# Mutating a minibinder against hemerythrin

Target, hemerythrin: MSLINWNDTYSVRIKVLDNQHKKLVDTINLLYDAMKQGKSNEVLSKIIFDLIAYTKTHFQSEEDLFEKYSYPNKLQHKKEHDDFVNSVGKFYEDFQNKRAGLSLEIMNFLTNWLTKHIKGSDKAYSKFMNEQGIY

Starting binder: QENLSPDERHQLRLRKELLMEEIVRYYRAGEGISARDYRELQAMARTARSLEEISAAFDRKVRILNQ

All structures and outcomes described here were computed, and none was measured in an experiment.

## 1. Asp7→Ile

Asp7, in the binder's first helix, hydrogen-bonded to target Asn7 and formed a salt bridge with target Lys119. Here Asp7→Ile sharply lowered predicted binding. The complex could not be modelled reliably, probably because a hydrocarbon side chain can make neither polar interaction.

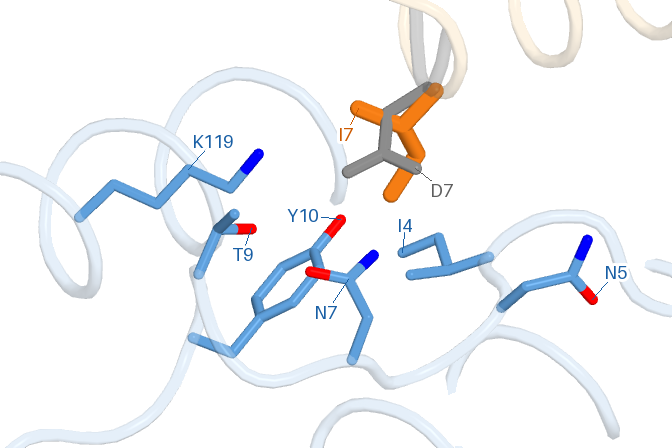
Asp7→Ile overlaid on the earlier pose near target Asn7 and Lys119, with the old side chain gray, the new one orange and target residues blue. Each close-up shows one of several predicted models, with close polar atoms joined by dashes; the text follows the consensus of the predictions, so the two can differ.

## 2. Leu14→Ala, Glu17→Gln, Lys61→Arg

In the first helix, Leu14 rested against target Met1, Leu3 and Tyr32, while Glu17 grazed target Lys36. Lys61, in the third helix, hydrogen-bonded to the target's Gly101 backbone. For this candidate, predicted binding strength persisted, and the starting binder remained the working design.

Ala14 kept the same neighbours and added a backbone hydrogen bond to Tyr32, Gln17 stayed peripheral, and Arg61 retained its bond while reaching target Leu104. Binder Glu21 lost its salt bridge to Lys36, so gains and losses may have cancelled.

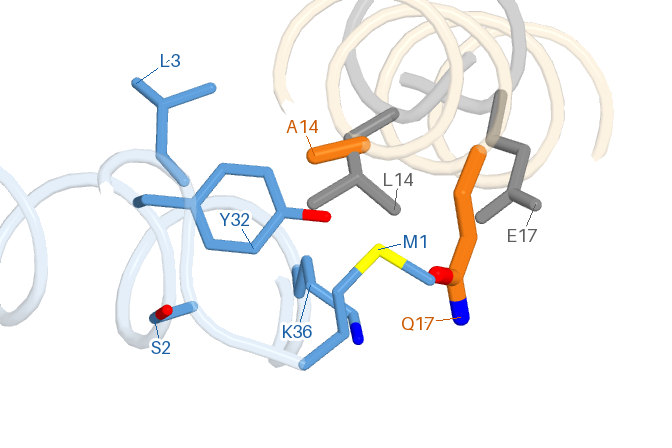
Leu14→Ala and Glu17→Gln beside target Met1, Leu3, Tyr32 and Lys36.

## 3. Leu19→Val, Val62→Ile, Leu65→Val

First-helix Leu19 brushed target Leu104. In the third helix, Val62 lay against target Leu102 and Glu105, and Leu65 against target Ala100. Together these mutations were expected to leave affinity intact, and they were not kept.

Both new valines lacked stable target contacts, and Ile62 only skimmed target Ala100 and Gly101. New contacts elsewhere, including binder Tyr26 with Ala100, perhaps compensated.

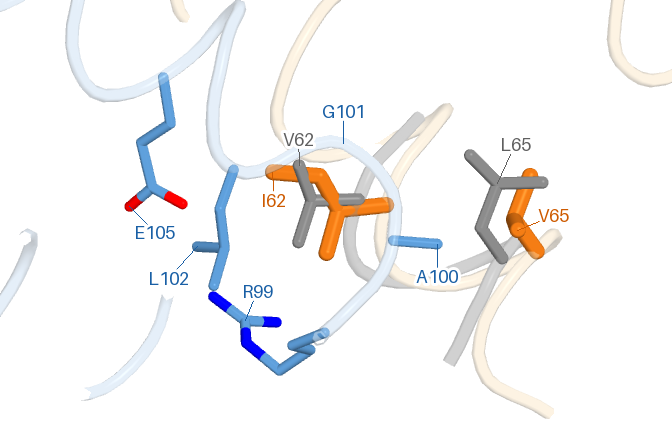
Val62→Ile and Leu65→Val beside target Ala100, Gly101, Leu102 and Glu105.

## 4. Glu21→Asp

First-helix Glu21 formed a salt bridge with target Lys36. With Glu21→Asp, the binder was predicted to rank alongside the working design, which stayed unchanged. The shorter acid hardly reached Lys36, suggesting that the bridge contributed little.

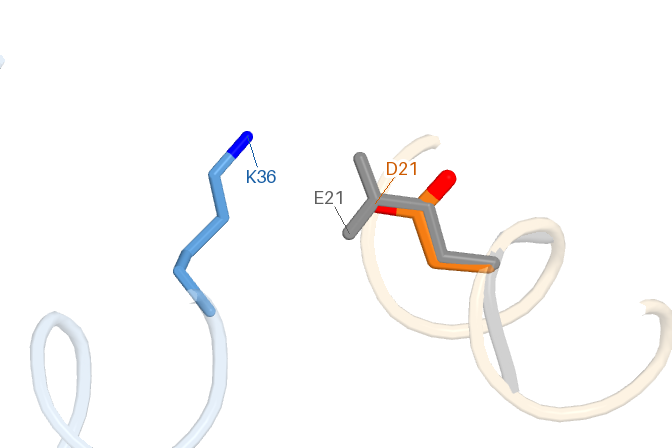
Glu21→Asp beside target Lys36.

## 5. Asp7→Ser, Glu22→Arg, Leu65→Glu

Binder Asp7 engaged target Asn7 and Lys119, first-helix Glu22 leaned on target Leu104, and Leu65 met target Ala100. Here the mutations greatly lowered predicted binding, and no dependable complex emerged. Losing Asp7 might have sufficed, but the charge changes at 22 and 65 could also have contributed.

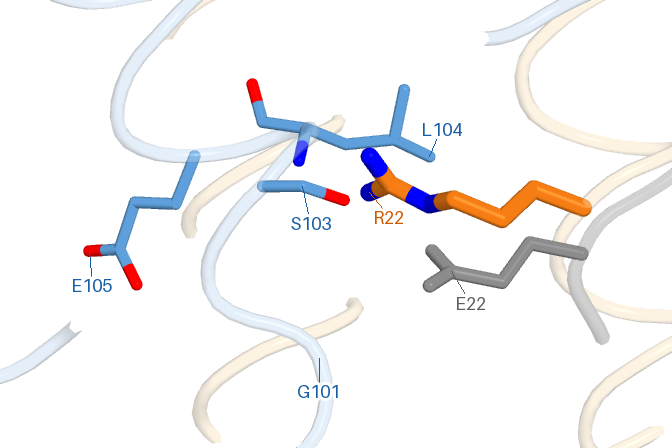
Glu22→Arg overlaid on the earlier pose near target Ser103, Leu104 and Glu105.

## 6. Asp7→Gln

This mutation again replaced the binder's partner for target Asn7 and Lys119. For the Asp7→Gln candidate, predicted binding strength shrank drastically, leaving the placement uncertain. Glutamine can hydrogen-bond but is longer and neutral, so the site seemed to need aspartate's charge, its short reach, or both.

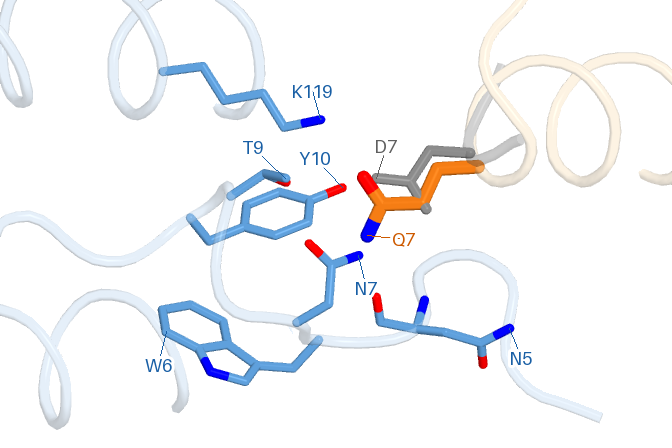
Asp7→Gln overlaid on the earlier pose near target Asn7 and Lys119.

## 7. Leu18→Val

First-helix Leu18 nestled among target Tyr32, Lys36, Leu104 and Met107. Leu18→Val in the binder was expected to lower affinity, and the modelled arrangement was doubtful. Valine, shorter and less suited to helices, probably filled this largely nonpolar site poorly.

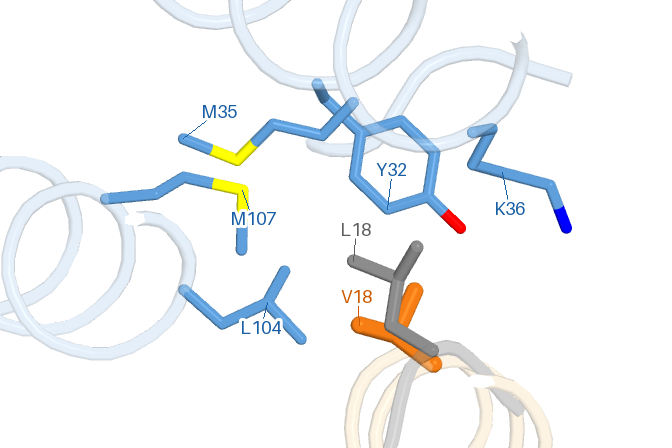
Leu18→Val among target Tyr32, Met35, Lys36, Leu104 and Met107.

## 8. Asp59→Gln

Third-helix Asp59 held a negative charge close to target Glu105. With Asp59→Gln, the binder was predicted to rank above the working design and took its place. Gln59 made only slight contact with Glu105, so the benefit probably came from relieving repulsion.

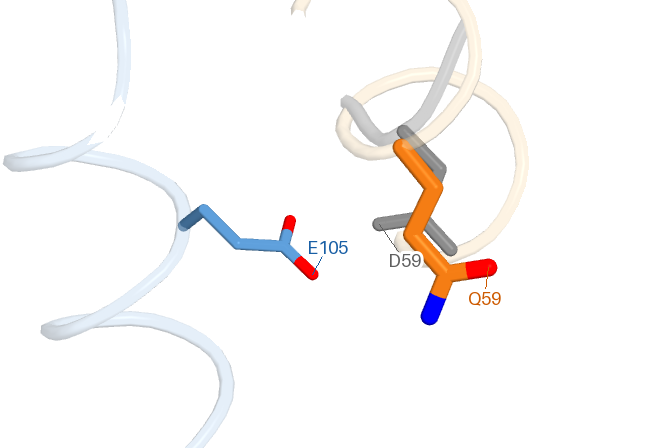
Asp59→Gln beside target Glu105.

## 9. Lys61→Tyr

Binder Lys61 touched target Gly101 and hydrogen-bonded to its backbone. Here Lys61→Tyr greatly raised predicted binding and was carried forward.

Tyr61 gave up that bond and settled against target Leu104. Binder Gln11 gained contact with target Ile4, while Leu18 lost Leu104 and Met107. Removing a long, charged side chain near a nonpolar surface may have mattered as much as adding the ring.

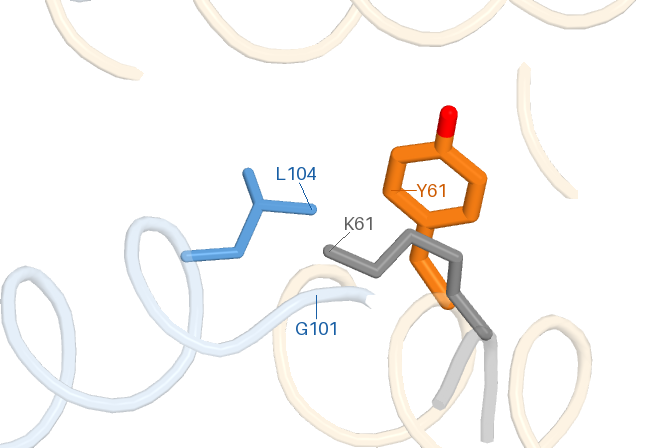
Lys61→Tyr beside target Gly101 and Leu104.

## 10. Arg15→Gln, Gln59→Ser, Tyr61→Ala

First-helix Arg15 lay against target Leu3 and Thr111 and hydrogen-bonded to target Asn108 and Thr111. Binder Gln59 now grazed Asn108, and Tyr61 covered target Leu104. For this candidate, predicted binding strength grew, and it became the working design.

Gln15 kept the packing without the hydrogen bonds, Ser59 bonded to Asn108, and Ala61 scarcely reached Leu104. Binder Arg25 gained a bond to the target's Met35 backbone. No single mutation could be credited, but the ring at 61 was dispensable in this combination.

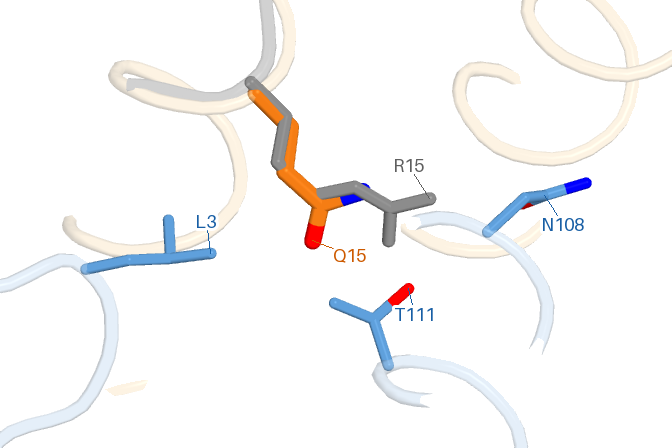
Arg15→Gln beside target Leu3, Asn108 and Thr111.

## 11. Phe58→Met

Third-helix Phe58 sat against target Leu104, Met107 and Asn108. Phe58→Met in the binder was expected to leave affinity intact and was not adopted. Methionine met the same residues, suggesting that nonpolar bulk mattered more than aromaticity.

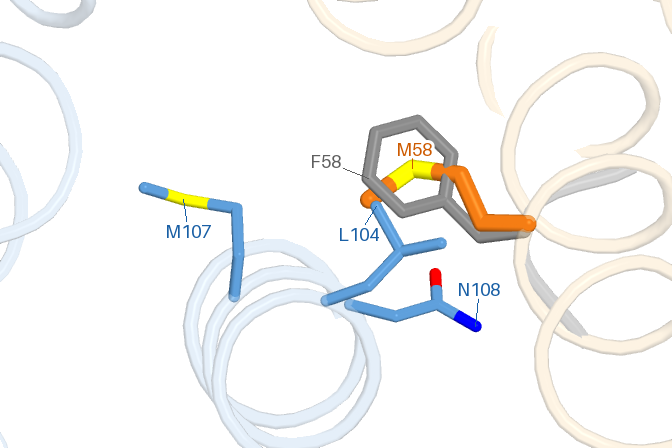
Phe58→Met beside target Leu104, Met107 and Asn108.

## 12. Leu19→Tyr

Binder Leu19 made only glancing contact with target Leu104. With Leu19→Tyr, the binder was predicted to rank level with the working design, which was retained. The ring found no lasting partner on the target, consistent with a position at the interface's edge.

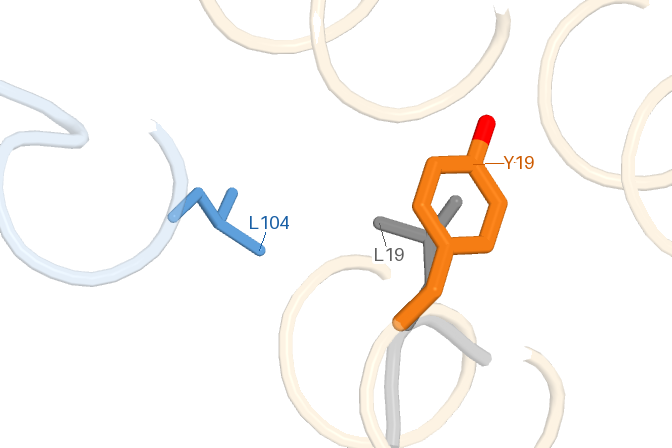
Leu19→Tyr near target Leu104.

## 13. Leu19→Asn

The same binder leucine, bordering target Leu104, was exchanged for a small polar residue. Here Leu19→Asn kept predicted binding steady and was not carried forward. Asn19 likewise only brushed Leu104, and a new hydrogen bond from binder Glu22 to target Ser103 brought no evident benefit.

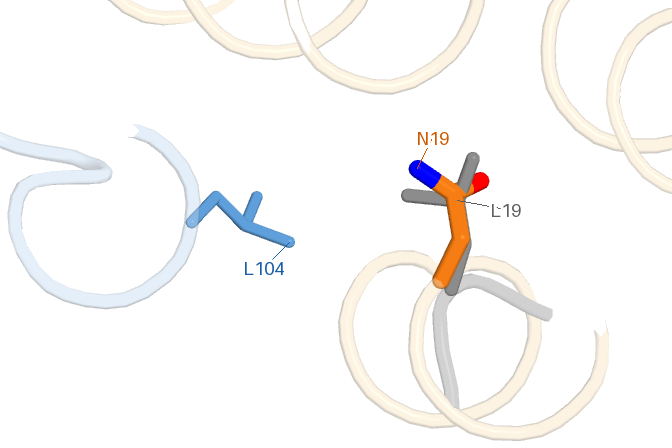
Leu19→Asn near target Leu104.

## 14. His10→Phe, Leu18→Ala, Asn66→Phe

First-helix His10 touched target Met1 and hydrogen-bonded to the target's Ser2 backbone. Binder Leu18 rested on target Tyr32, Met35 and Lys36. Third-helix Asn66 met target Arg99 and bonded to the target's Ala100 backbone. For this candidate, predicted binding strength shrank severely, and no credible complex was obtained.

Phenylalanine side chains cannot make those bonds, and alanine is even shorter than the valine tried at 18. Any of these changes could have been responsible.

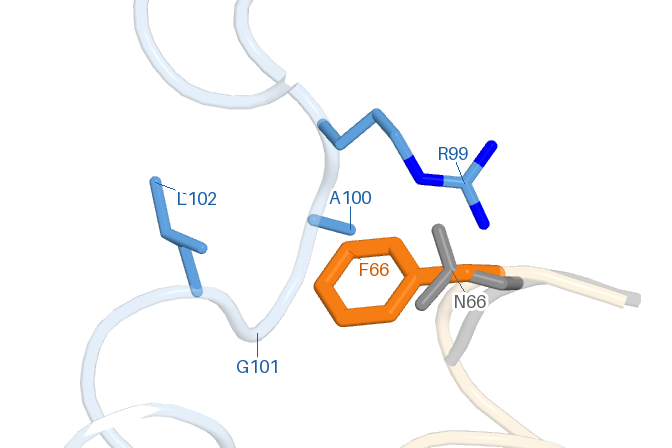
Asn66→Phe overlaid on the earlier pose near target Arg99, Ala100 and Gly101.

## 15. Arg13→Ile, Tyr26→His, Leu65→Lys

These binder residues made only light contacts: first-helix Arg13 with target Met1, Tyr26 in the same helix with target Gly101 and Leu104, and Leu65 with that pair and target Ala100. Together the mutations were expected to lower affinity.

Ile13 and His26 lost touch with the target. Lys65 lay against Ala100, while binder Asn66 lost its hydrogen bond there. That loss may have contributed, although the cause was not isolated.

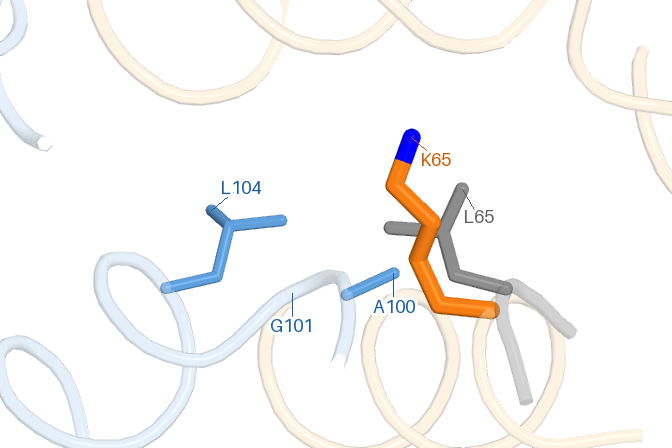
Leu65→Lys beside target Ala100, Gly101 and Leu104.

## 16. Gln15→Ser

Binder Gln15 rested against target Leu3 and Thr111. With Gln15→Ser, the binder was predicted to rank alongside the working design, so glutamine stayed. Serine only grazed Leu3, suggesting that packing here added little.

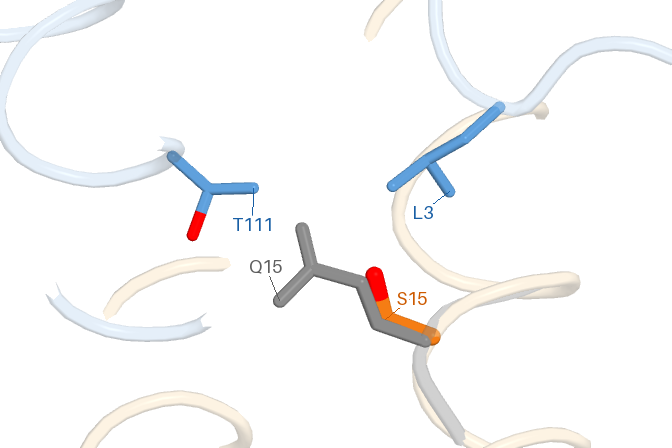
Gln15→Ser beside target Leu3 and Thr111.

## What the predictions favored

Candidate 10 was the best overall, with a confidently modelled interface and predicted binding far above the start. Its net mutations were Arg15→Gln, Asp59→Ser and Lys61→Ala.

Final binder: QENLSPDERHQLRLQKELLMEEIVRYYRAGEGISARDYRELQAMARTARSLEEISAAFSRAVRILNQ

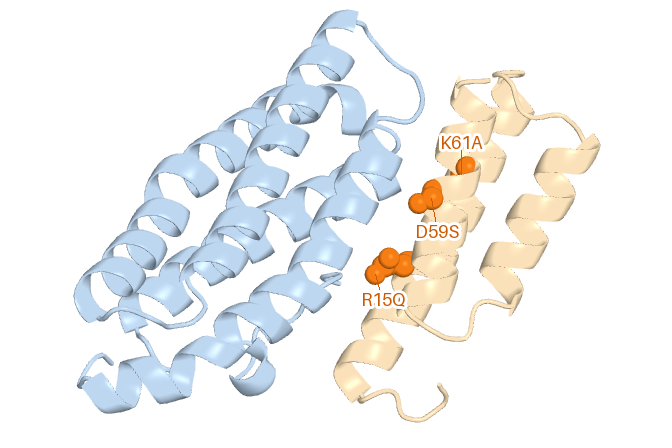
The final complex, with the target pale blue, the binder pale orange and side chains that differ from the start as orange spheres.

On the binder's first helix, the predictions favored aspartate at 7, facing target Asn7, although the final model lacked its salt bridge to Lys119. They also favored leucine at 18, against target Tyr32, Met35 and Lys36. On the third helix, they favored a neutral polar residue at 59, near target Glu105 and Asn108, and an uncharged one at 61. Phenylalanine or methionine at 58 covered target Leu104 and Met107.

Binder His10 and Asn66 bonded to the target's backbone and seemed worth preserving, though neither was changed alone. Ser55, which bonded to target Asn108 and Asn112, was never varied. Positions 15, 19 and 21 tolerated the substitutions tried. The predictions argued most clearly against replacing Asp7, shortening Leu18, placing an acid at 59 and leaving lysine at 61.